# Fitting a helical minibinder to an ester cyclase

The surface of this Deinococcus ester cyclase mixes greasy side chains with charged ones. Covering the first is usually favorable, while covering the second strips away water that a binder must replace with polar partners. How can two helices satisfy both?

Target sequence: MDTRTTITDTALVDAFNRADWTAFVGTLTPDMTYEEPATGRAVQGAQAYARLCMGWREALPDVRGTVTRSLRQGDTLVQEVVWTGTHTGNLETPGGSIPPTGRRIEVMAVLWCDLEGDRIRFVRHHLDVMTMMTQIGVTSTPR

Starting binder, 63 residues: SDLEELAEIFEKKYKYFKKQVKKLYDENGDDDDDKILKFFKKQEKSYKSLYKPLRKLYKLQNQ

Modelled complex:
């Protein structure tokens, strides 16, 4: 059978969507690294990454990721994800806490993952932060 | 291909933010409390670190 997407390939996003943190951590090596270049956020370790994701769901309880494209080549997995949700809780960022705005987000991102066997040892999350901030009303377009 | 198209999209975003960073730097100098400059530098870095490796994957796929 020739499948481009396996259970392992989408398991991280699927577990996030279910808020299944045991399954979520199970997709990761314990010492994995997460980076979020657009915000400067980074965490070390699968438990810390799960805790960060719990924070996302506290801010957007209905958040859902939809994997729209997935490519695996060797130990590299690259996924295009569309994040949707409603900003109804406090959103903690490196720049401070953003109180609920009640506004909806719909933003594209890329998850760049390095694998170690069937688990993820590194995630770089390229989130379209400018679009997200504009959607929730925190940042206007530059003049 | 999908990889080539994604890389082009993100390269355009990278070039946009690189241009804005240079413009702000030329007008206001290197940082101080310039939150806009700092934010744009992070966007520039984000898109650079995405599009270059995507092109490398595309080239390897087409060898």
């Amino acid at each position: 059978m020739d499948t481009r997407t396996t259970i392992t390939d989408t398991a991280l996003v699927d577990a996030f969507n279910r808020a299944d943190w045991t399954a979520f951590v199970g997709t990761l090596t314990p010492d994995m690294t997460y980076e979020e270049p657009a915000t400067g956020r980074a965490v070390q370790g699968a438990q810390a990454y799960a805790r960060l994701c719990m924070g996302w769901r506290e801010a957007l309880p209905d958040v859902r990721g939809t994997v729209t494209r997935s490519l695996r080549q060797g130990d590299t997995l690259v996924q295009e994800v569309v994040w949707t949700g409603t900003h109804t809780g406090n959103l903690e960022t490196p720049g401070g806490s953003i109180p609920p705005t009640g506004r909806r987000i719909e933003v594209m991102a890329v998850l760049w993952c390095d694998l170690e066997g069937d688990r993820i040892r590194f995630v770089r999350h390229h989130l379209d932060v400018m679009t997200m901030m504009t959607q929730i009303g925190v940042t206007s377009t530059p003049r | 291909s999908d990889l080539e198209e994604l890389a082009e999209i993100f390269e355009k975003k990278y070039k946009y933010f690189k241009k804005q960073v240079k413009k702000l730097y030329d007008e206001n100098g290197d940082d101080d409390d310039d939150k806009i400059l700092k934010f744009f530098k992070k966007q520039e870095k984000s898109y650079k670190s995405l599009y270059k490796p995507l092109r490398k994957l595309y080239k390897l796929q087409n060898q």

All structures and outcomes here are model predictions, untested by experiment. Each step makes swaps in the parent, the best binder so far, and is compared with it.

## The contact face of helix 2

The starting binder has no reliable pose, so Leu50 has no assignable partner. Would L50T hurt its grip? Yes, predicted binding weakens. The variant cannot be placed reliably either, leaving the cause uncertain.

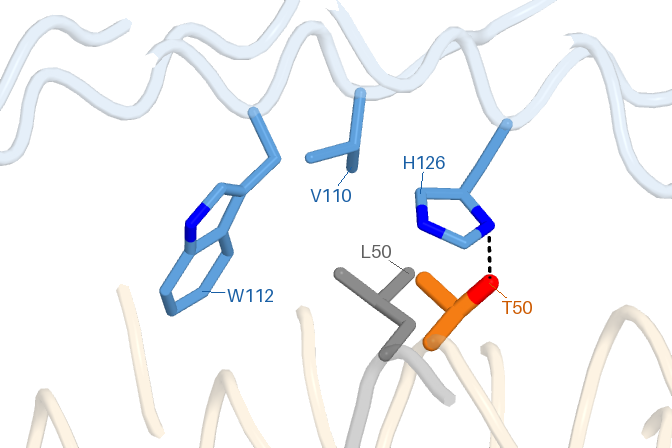
L50T near target Val110, Trp112 and His126, with the old side chain gray, the new one orange and the target blue. Only one of the repeated predictions is pictured each time, with dashes for its possible hydrogen bonds; only those that persist from model to model count as bonds in the text.

Binder Phe40 likewise has no known partner. Is F40Y predicted to bind more strongly? Yes, far more strongly, and it becomes the parent. A definite pose emerges, with Tyr40 against target Met130. Aromatic rings suit methionine, but phenylalanine has one too, and no hydrogen bond explains the hydroxyl's benefit.

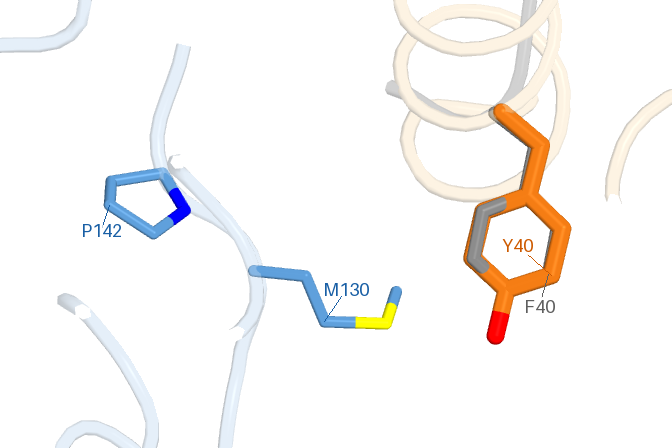
F40Y with target Met130 and Pro142.

Y40L replaces that ring on target Met130. Is it worth making? Probably not: predicted binding falls sharply and the pose becomes uncertain. Since both leucine and phenylalanine fare poorly here, greasiness alone seems insufficient.

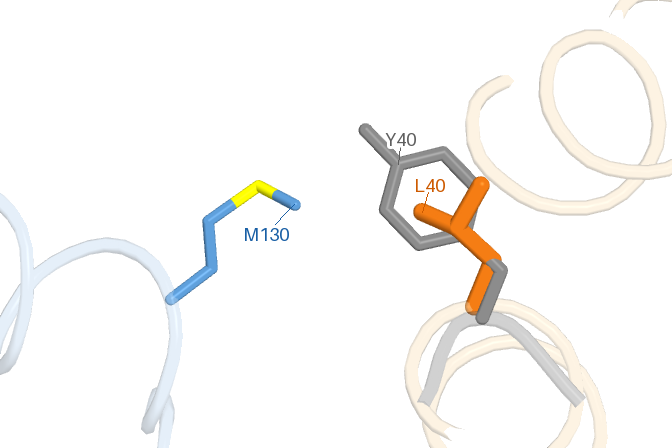
Y40L with target Met130.

Binder Leu57 rests on target Gln73 and Trp112. With L57P, does the binder hold on any differently? Yes, its modelled hold is far weaker, with no dependable pose. Proline lacks a backbone NH and probably distorts the helix while removing leucine's packing.

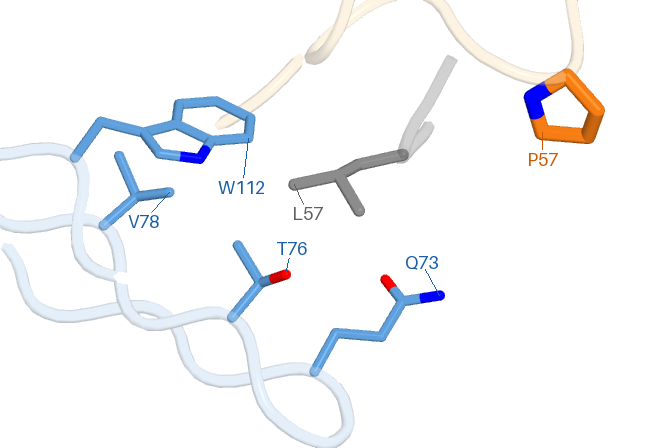
L57P overlaid on the parent's pose, with target Gln73, Thr76, Val78 and Trp112.

Binder Phe39 touches target Val129, Met130 and Thr141. Would F39W hurt the grip? Yes, severely, in the prediction, and the binder no longer settles into place. The larger indole may not fit against the target's helix.

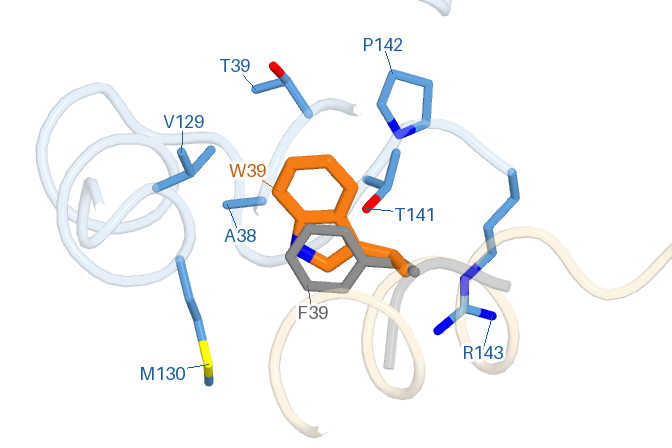
F39W with target Val129, Met130 and Thr141.

In this parent, Leu50 lies on target Val110 and His126. Is L50I predicted to bind more strongly? No, far more weakly, and without a clear pose. Isoleucine, like threonine, branches next to the backbone, which may suit both the helix and this strand surface less well.

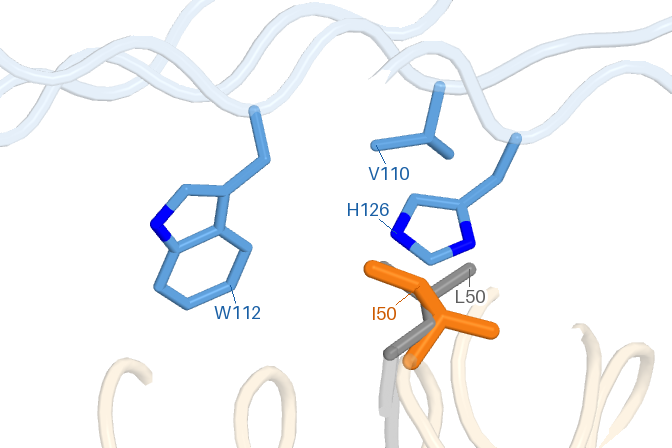
L50I with target Val110, Trp112 and His126.

Binder Gln43 touches target Ala38 and hydrogen-bonds to its backbone, while Ser49's backbone bonds to target Arg124. Is Q43F+S49L worthwhile? Probably not: a large loss is predicted, and the pose dissolves. Phenylalanine cannot make glutamine's hydrogen bond, though either swap could be responsible.

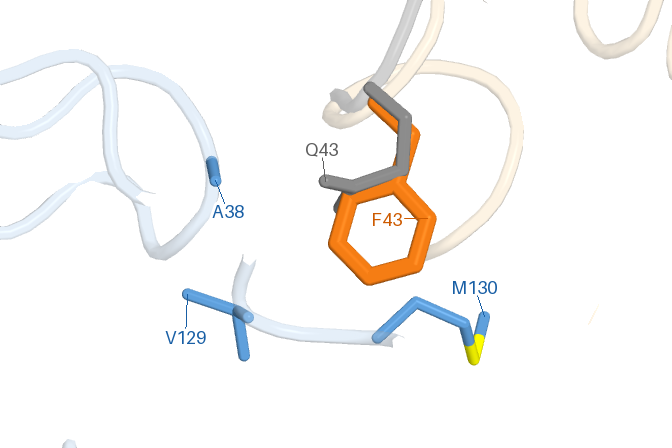
Q43F with target Ala38, Val129 and Met130.

Binder Lys35 has no lasting partner, while Leu50 covers target Val110 and His126. Does K35Y+L50Q change the hold? Yes, it is predicted to loosen greatly, leaving no trustworthy pose. A polar amide on that patch is a plausible cause, although Tyr35 may contribute.

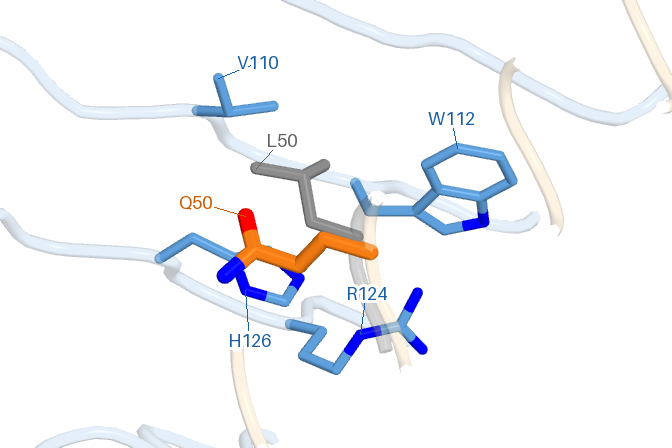
L50Q overlaid on the parent's pose, with target Val110, Trp112 and His126.

Binder Glu5 forms a salt bridge with target Arg69, and Phe39 meets target Val129, Met130 and Thr141. Would E5W+F39L hurt the grip? Yes, modelled binding drops steeply and placement becomes unreliable. The lost charge pair, leucine's shorter reach or both may be to blame.

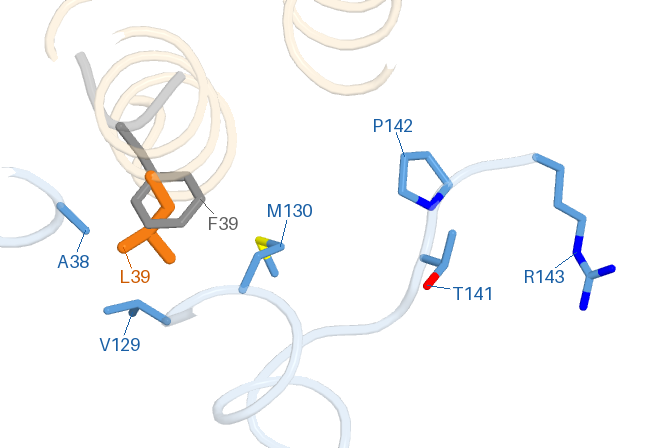
F39L with target Val129, Met130 and Thr141.

## The target's loop and neighboring strands

Binder Lys42 leans on Ala38 and Thr39 in a target loop. Is K42M predicted to bind more strongly? Yes, and it becomes the parent. Met42 retains the Thr39 contact, while binder Phe39 loses target Thr141. Contacts do not explain the gain, but an uncharged chain may be cheaper to bury here.

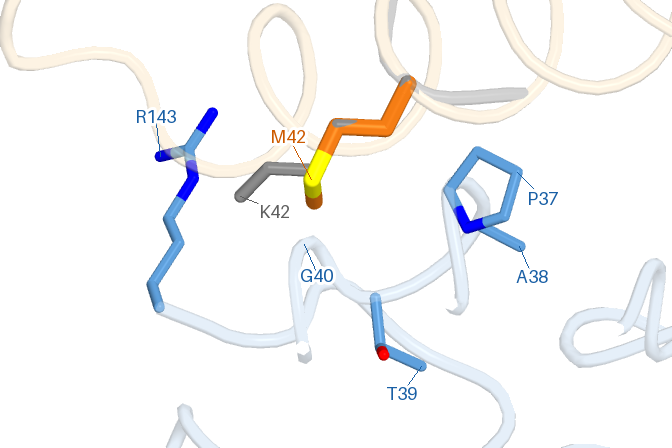
K42M with target Pro37, Ala38 and Thr39.

Binder Ser46 touches target Pro37 and Ala38 and hydrogen-bonds to His126, while Pro53 sits on target Trp112. Is S46D+P53D worth making? Probably, yes: a gain is predicted, and both swaps carry forward.

Asp46 keeps the loop contacts and a side-chain bond to His126. Asp53 still touches Trp112 and adds a salt bridge to target Arg124, though binder Ser49 loses its bond to that arginine. Binder Gln43 leaves Ala38 to hydrogen-bond with the target backbone at Leu127, Val129 and Met130. Better polar pairing and removal of a mid-helix proline could both help, but neither swap is isolated.

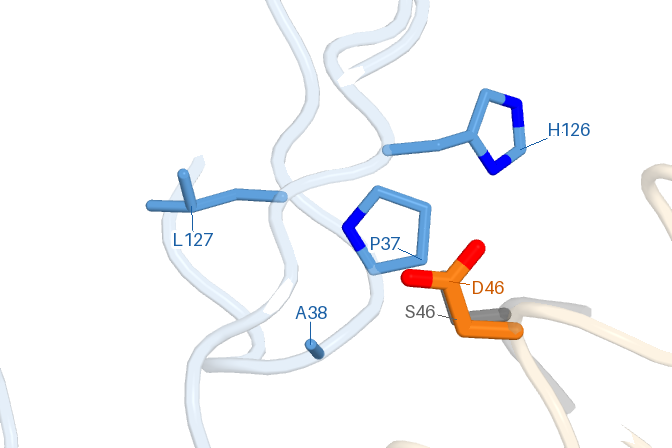
S46D with target Pro37, Ala38, His126 and Leu127.

## Around the target's Met130

Phe17, on binder helix 1, packs against target Met130. Does F17Y change the hold? Not really; the prediction is about level, so the parent stays. Tyr17 keeps Met130 and hydrogen-bonds to target Asp128, which also gains binder Lys13 and Tyr47 as partners. These bonds may only repay the water they displace.

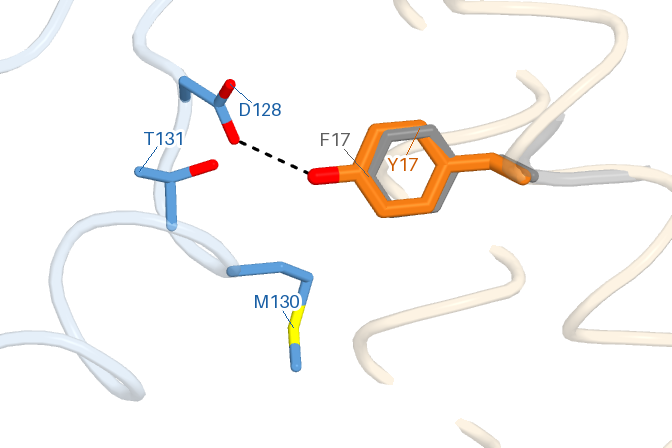
F17Y with target Asp128, Met130 and Thr131.

Binder Phe39 now contacts target Val129 and Met130, while Ser49 grazes target His126. Would F39M+S49I hurt the grip? No, it is predicted to improve it, making this the parent. Met39 reaches target Met130, Met133 and Thr139, and Ile49 lies against Arg124 and His126. Binder Asp46 also gains hydrogen bonds to the Ala38 backbone and, through its own backbone, to His126. Flexible methionine may fit where tryptophan did not, and isoleucine offers more surface than serine, but their shares cannot be separated.

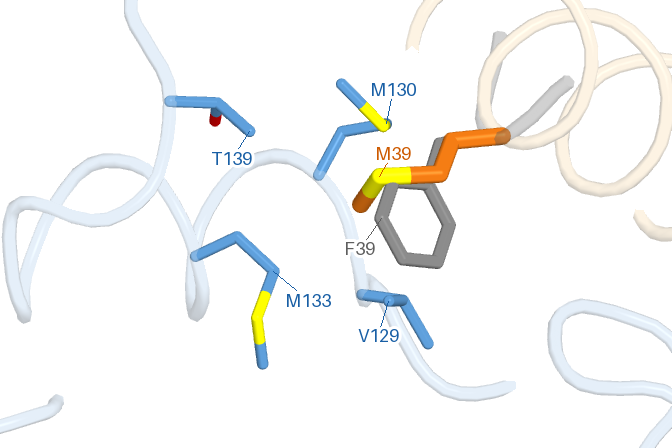
F39M with target Val129, Met130, Met133 and Thr139.

Binder Ile9 only brushes target Arg69, and Phe17 still rests on Met130. Is I9K+F17Y predicted to bind more strongly? No, it appears comparable and is set aside. Lys9 pairs with target Glu80, and Tyr17 keeps Met130 without bonding to Asp128. A salt bridge exposed to water may be worth little.

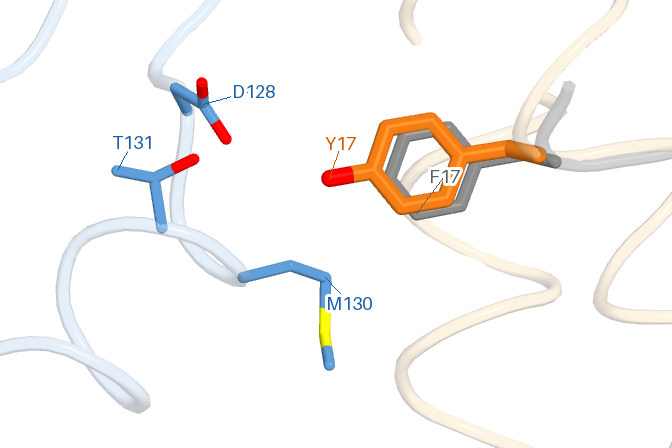
F17Y with target Asp128, Met130 and Thr131.

Binder Gln20 skims target Pro142, while Phe17 covers Met130. Is F17Y+Q20L worthwhile? Not for binding; no real change is expected. Tyr17 bonds to target Asp128, and binder Leu20 and Leu24 meet Pro142, but binder Ile36 loses target Thr139. Gains and losses may cancel.

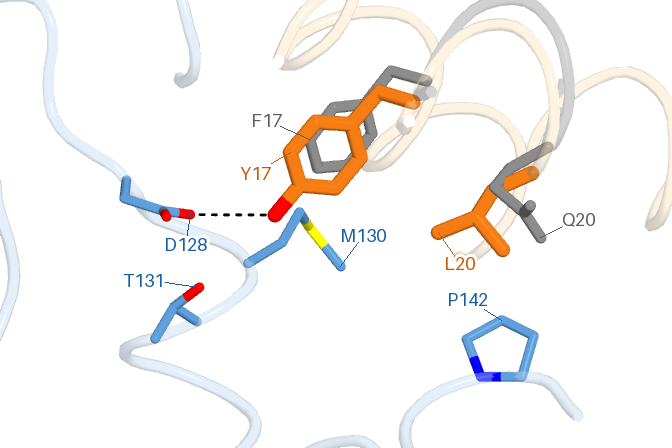
F17Y+Q20L with target Asp128, Met130, Thr131 and Pro142.

## Along helix 1

Q20L alone replaces the glutamine that skims target Pro142. Does the binder hold on differently? Not really, according to the model. Leu20 packs on the proline, but this residue near the target's end may be too mobile to offer much.

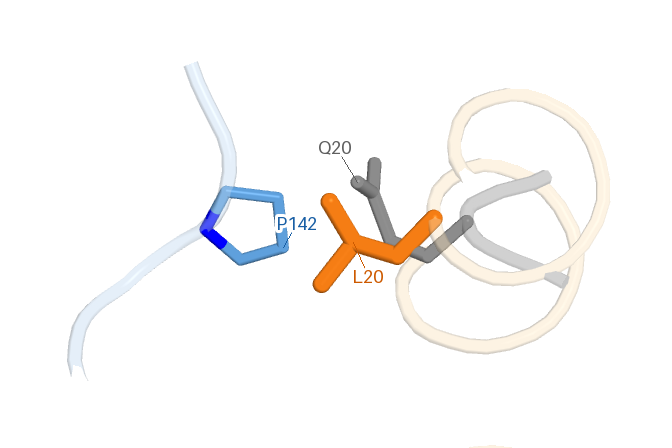
Q20L with target Pro142.

Binder Glu27 has no steady partner. Would E27Q hurt the grip? No, predicted binding holds steady. Gln27 also stays clear of the target, so the charge here probably matters little.

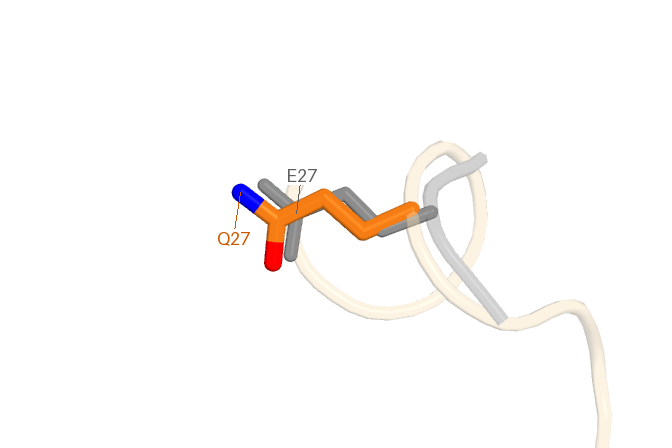
E27Q, with no target residue near enough to draw.

Phe17 remains on target Met130 in this parent. Is F17Y alone predicted to bind more strongly? No, it again appears comparable. Tyr17 keeps the packing without an Asp128 bond, suggesting that the ring does the work and the hydroxyl is optional.

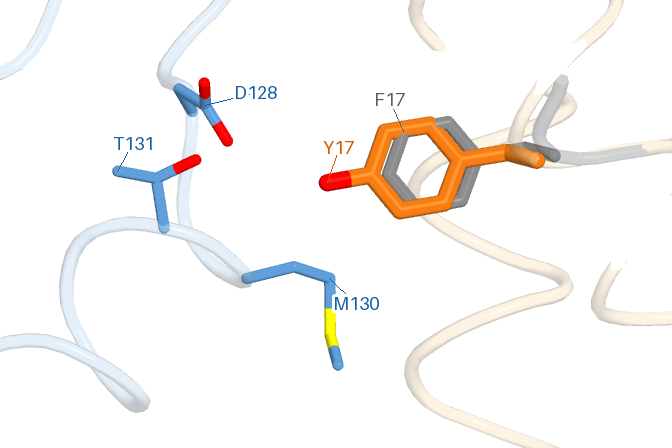
F17Y with target Asp128, Met130 and Thr131.

Binder Ile9 still makes only glancing contact with target Arg69. Is I9K alone worthwhile? Not for binding; little change is expected, and the parent stays. Lys9 bridges to target Glu80, perhaps offset as binder Phe10 loses target Met108 and Ile36 loses target Thr139.

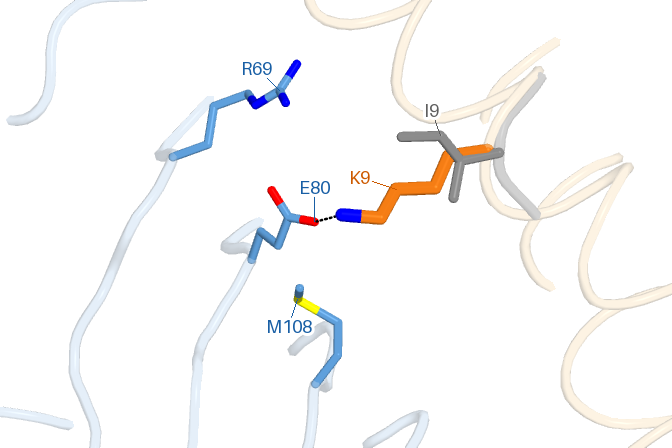
I9K with target Arg69, Glu80 and Met108.

## What this target wants

The best design carries F39M+F40Y+K42M+S46D+S49I+P53D. It has a confidently modelled interface and is predicted to bind far better than the start.

Final sequence: SDLEELAEIFEKKYKYFKKQVKKLYDENGDDDDDKILKMYKMQEKDYKILYKDLRKLYKLQNQ

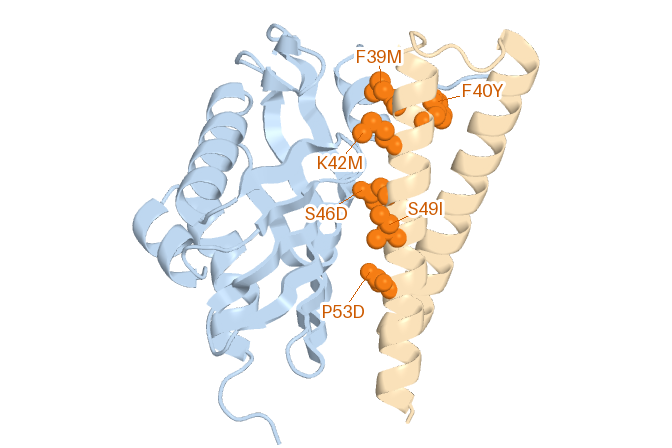
The final complex, with the target pale blue, the binder pale orange and the changed side chains as orange spheres.

The predictions favor an interface carried by helix 2. At the target's Met130, they want tyrosine at binder position 40, joined by flexible Met39, with uncharged Met42 on the nearby loop. Across the strands, they favor Leu50 and Leu57 covering the patch around target Trp112, and Ile49 alongside.

Polar binder residues fit where they have specific partners: Gln43 with the backbone at the start of the target's helix, Asp46 with His126 and Asp53 with Arg124. Support for positions 39, 43, 46, 49 and 53 rests partly or wholly on paired swaps. Helix 1 supplies acidic Asp2 and Glu5 for target Arg69, and either phenylalanine or tyrosine at 17.

The predictions argue against tryptophan at 39, leucine or phenylalanine at 40, isoleucine or threonine at 50, and proline at 57. Extra contacts from positions 9, 17 and 20 bring no clear predicted gain.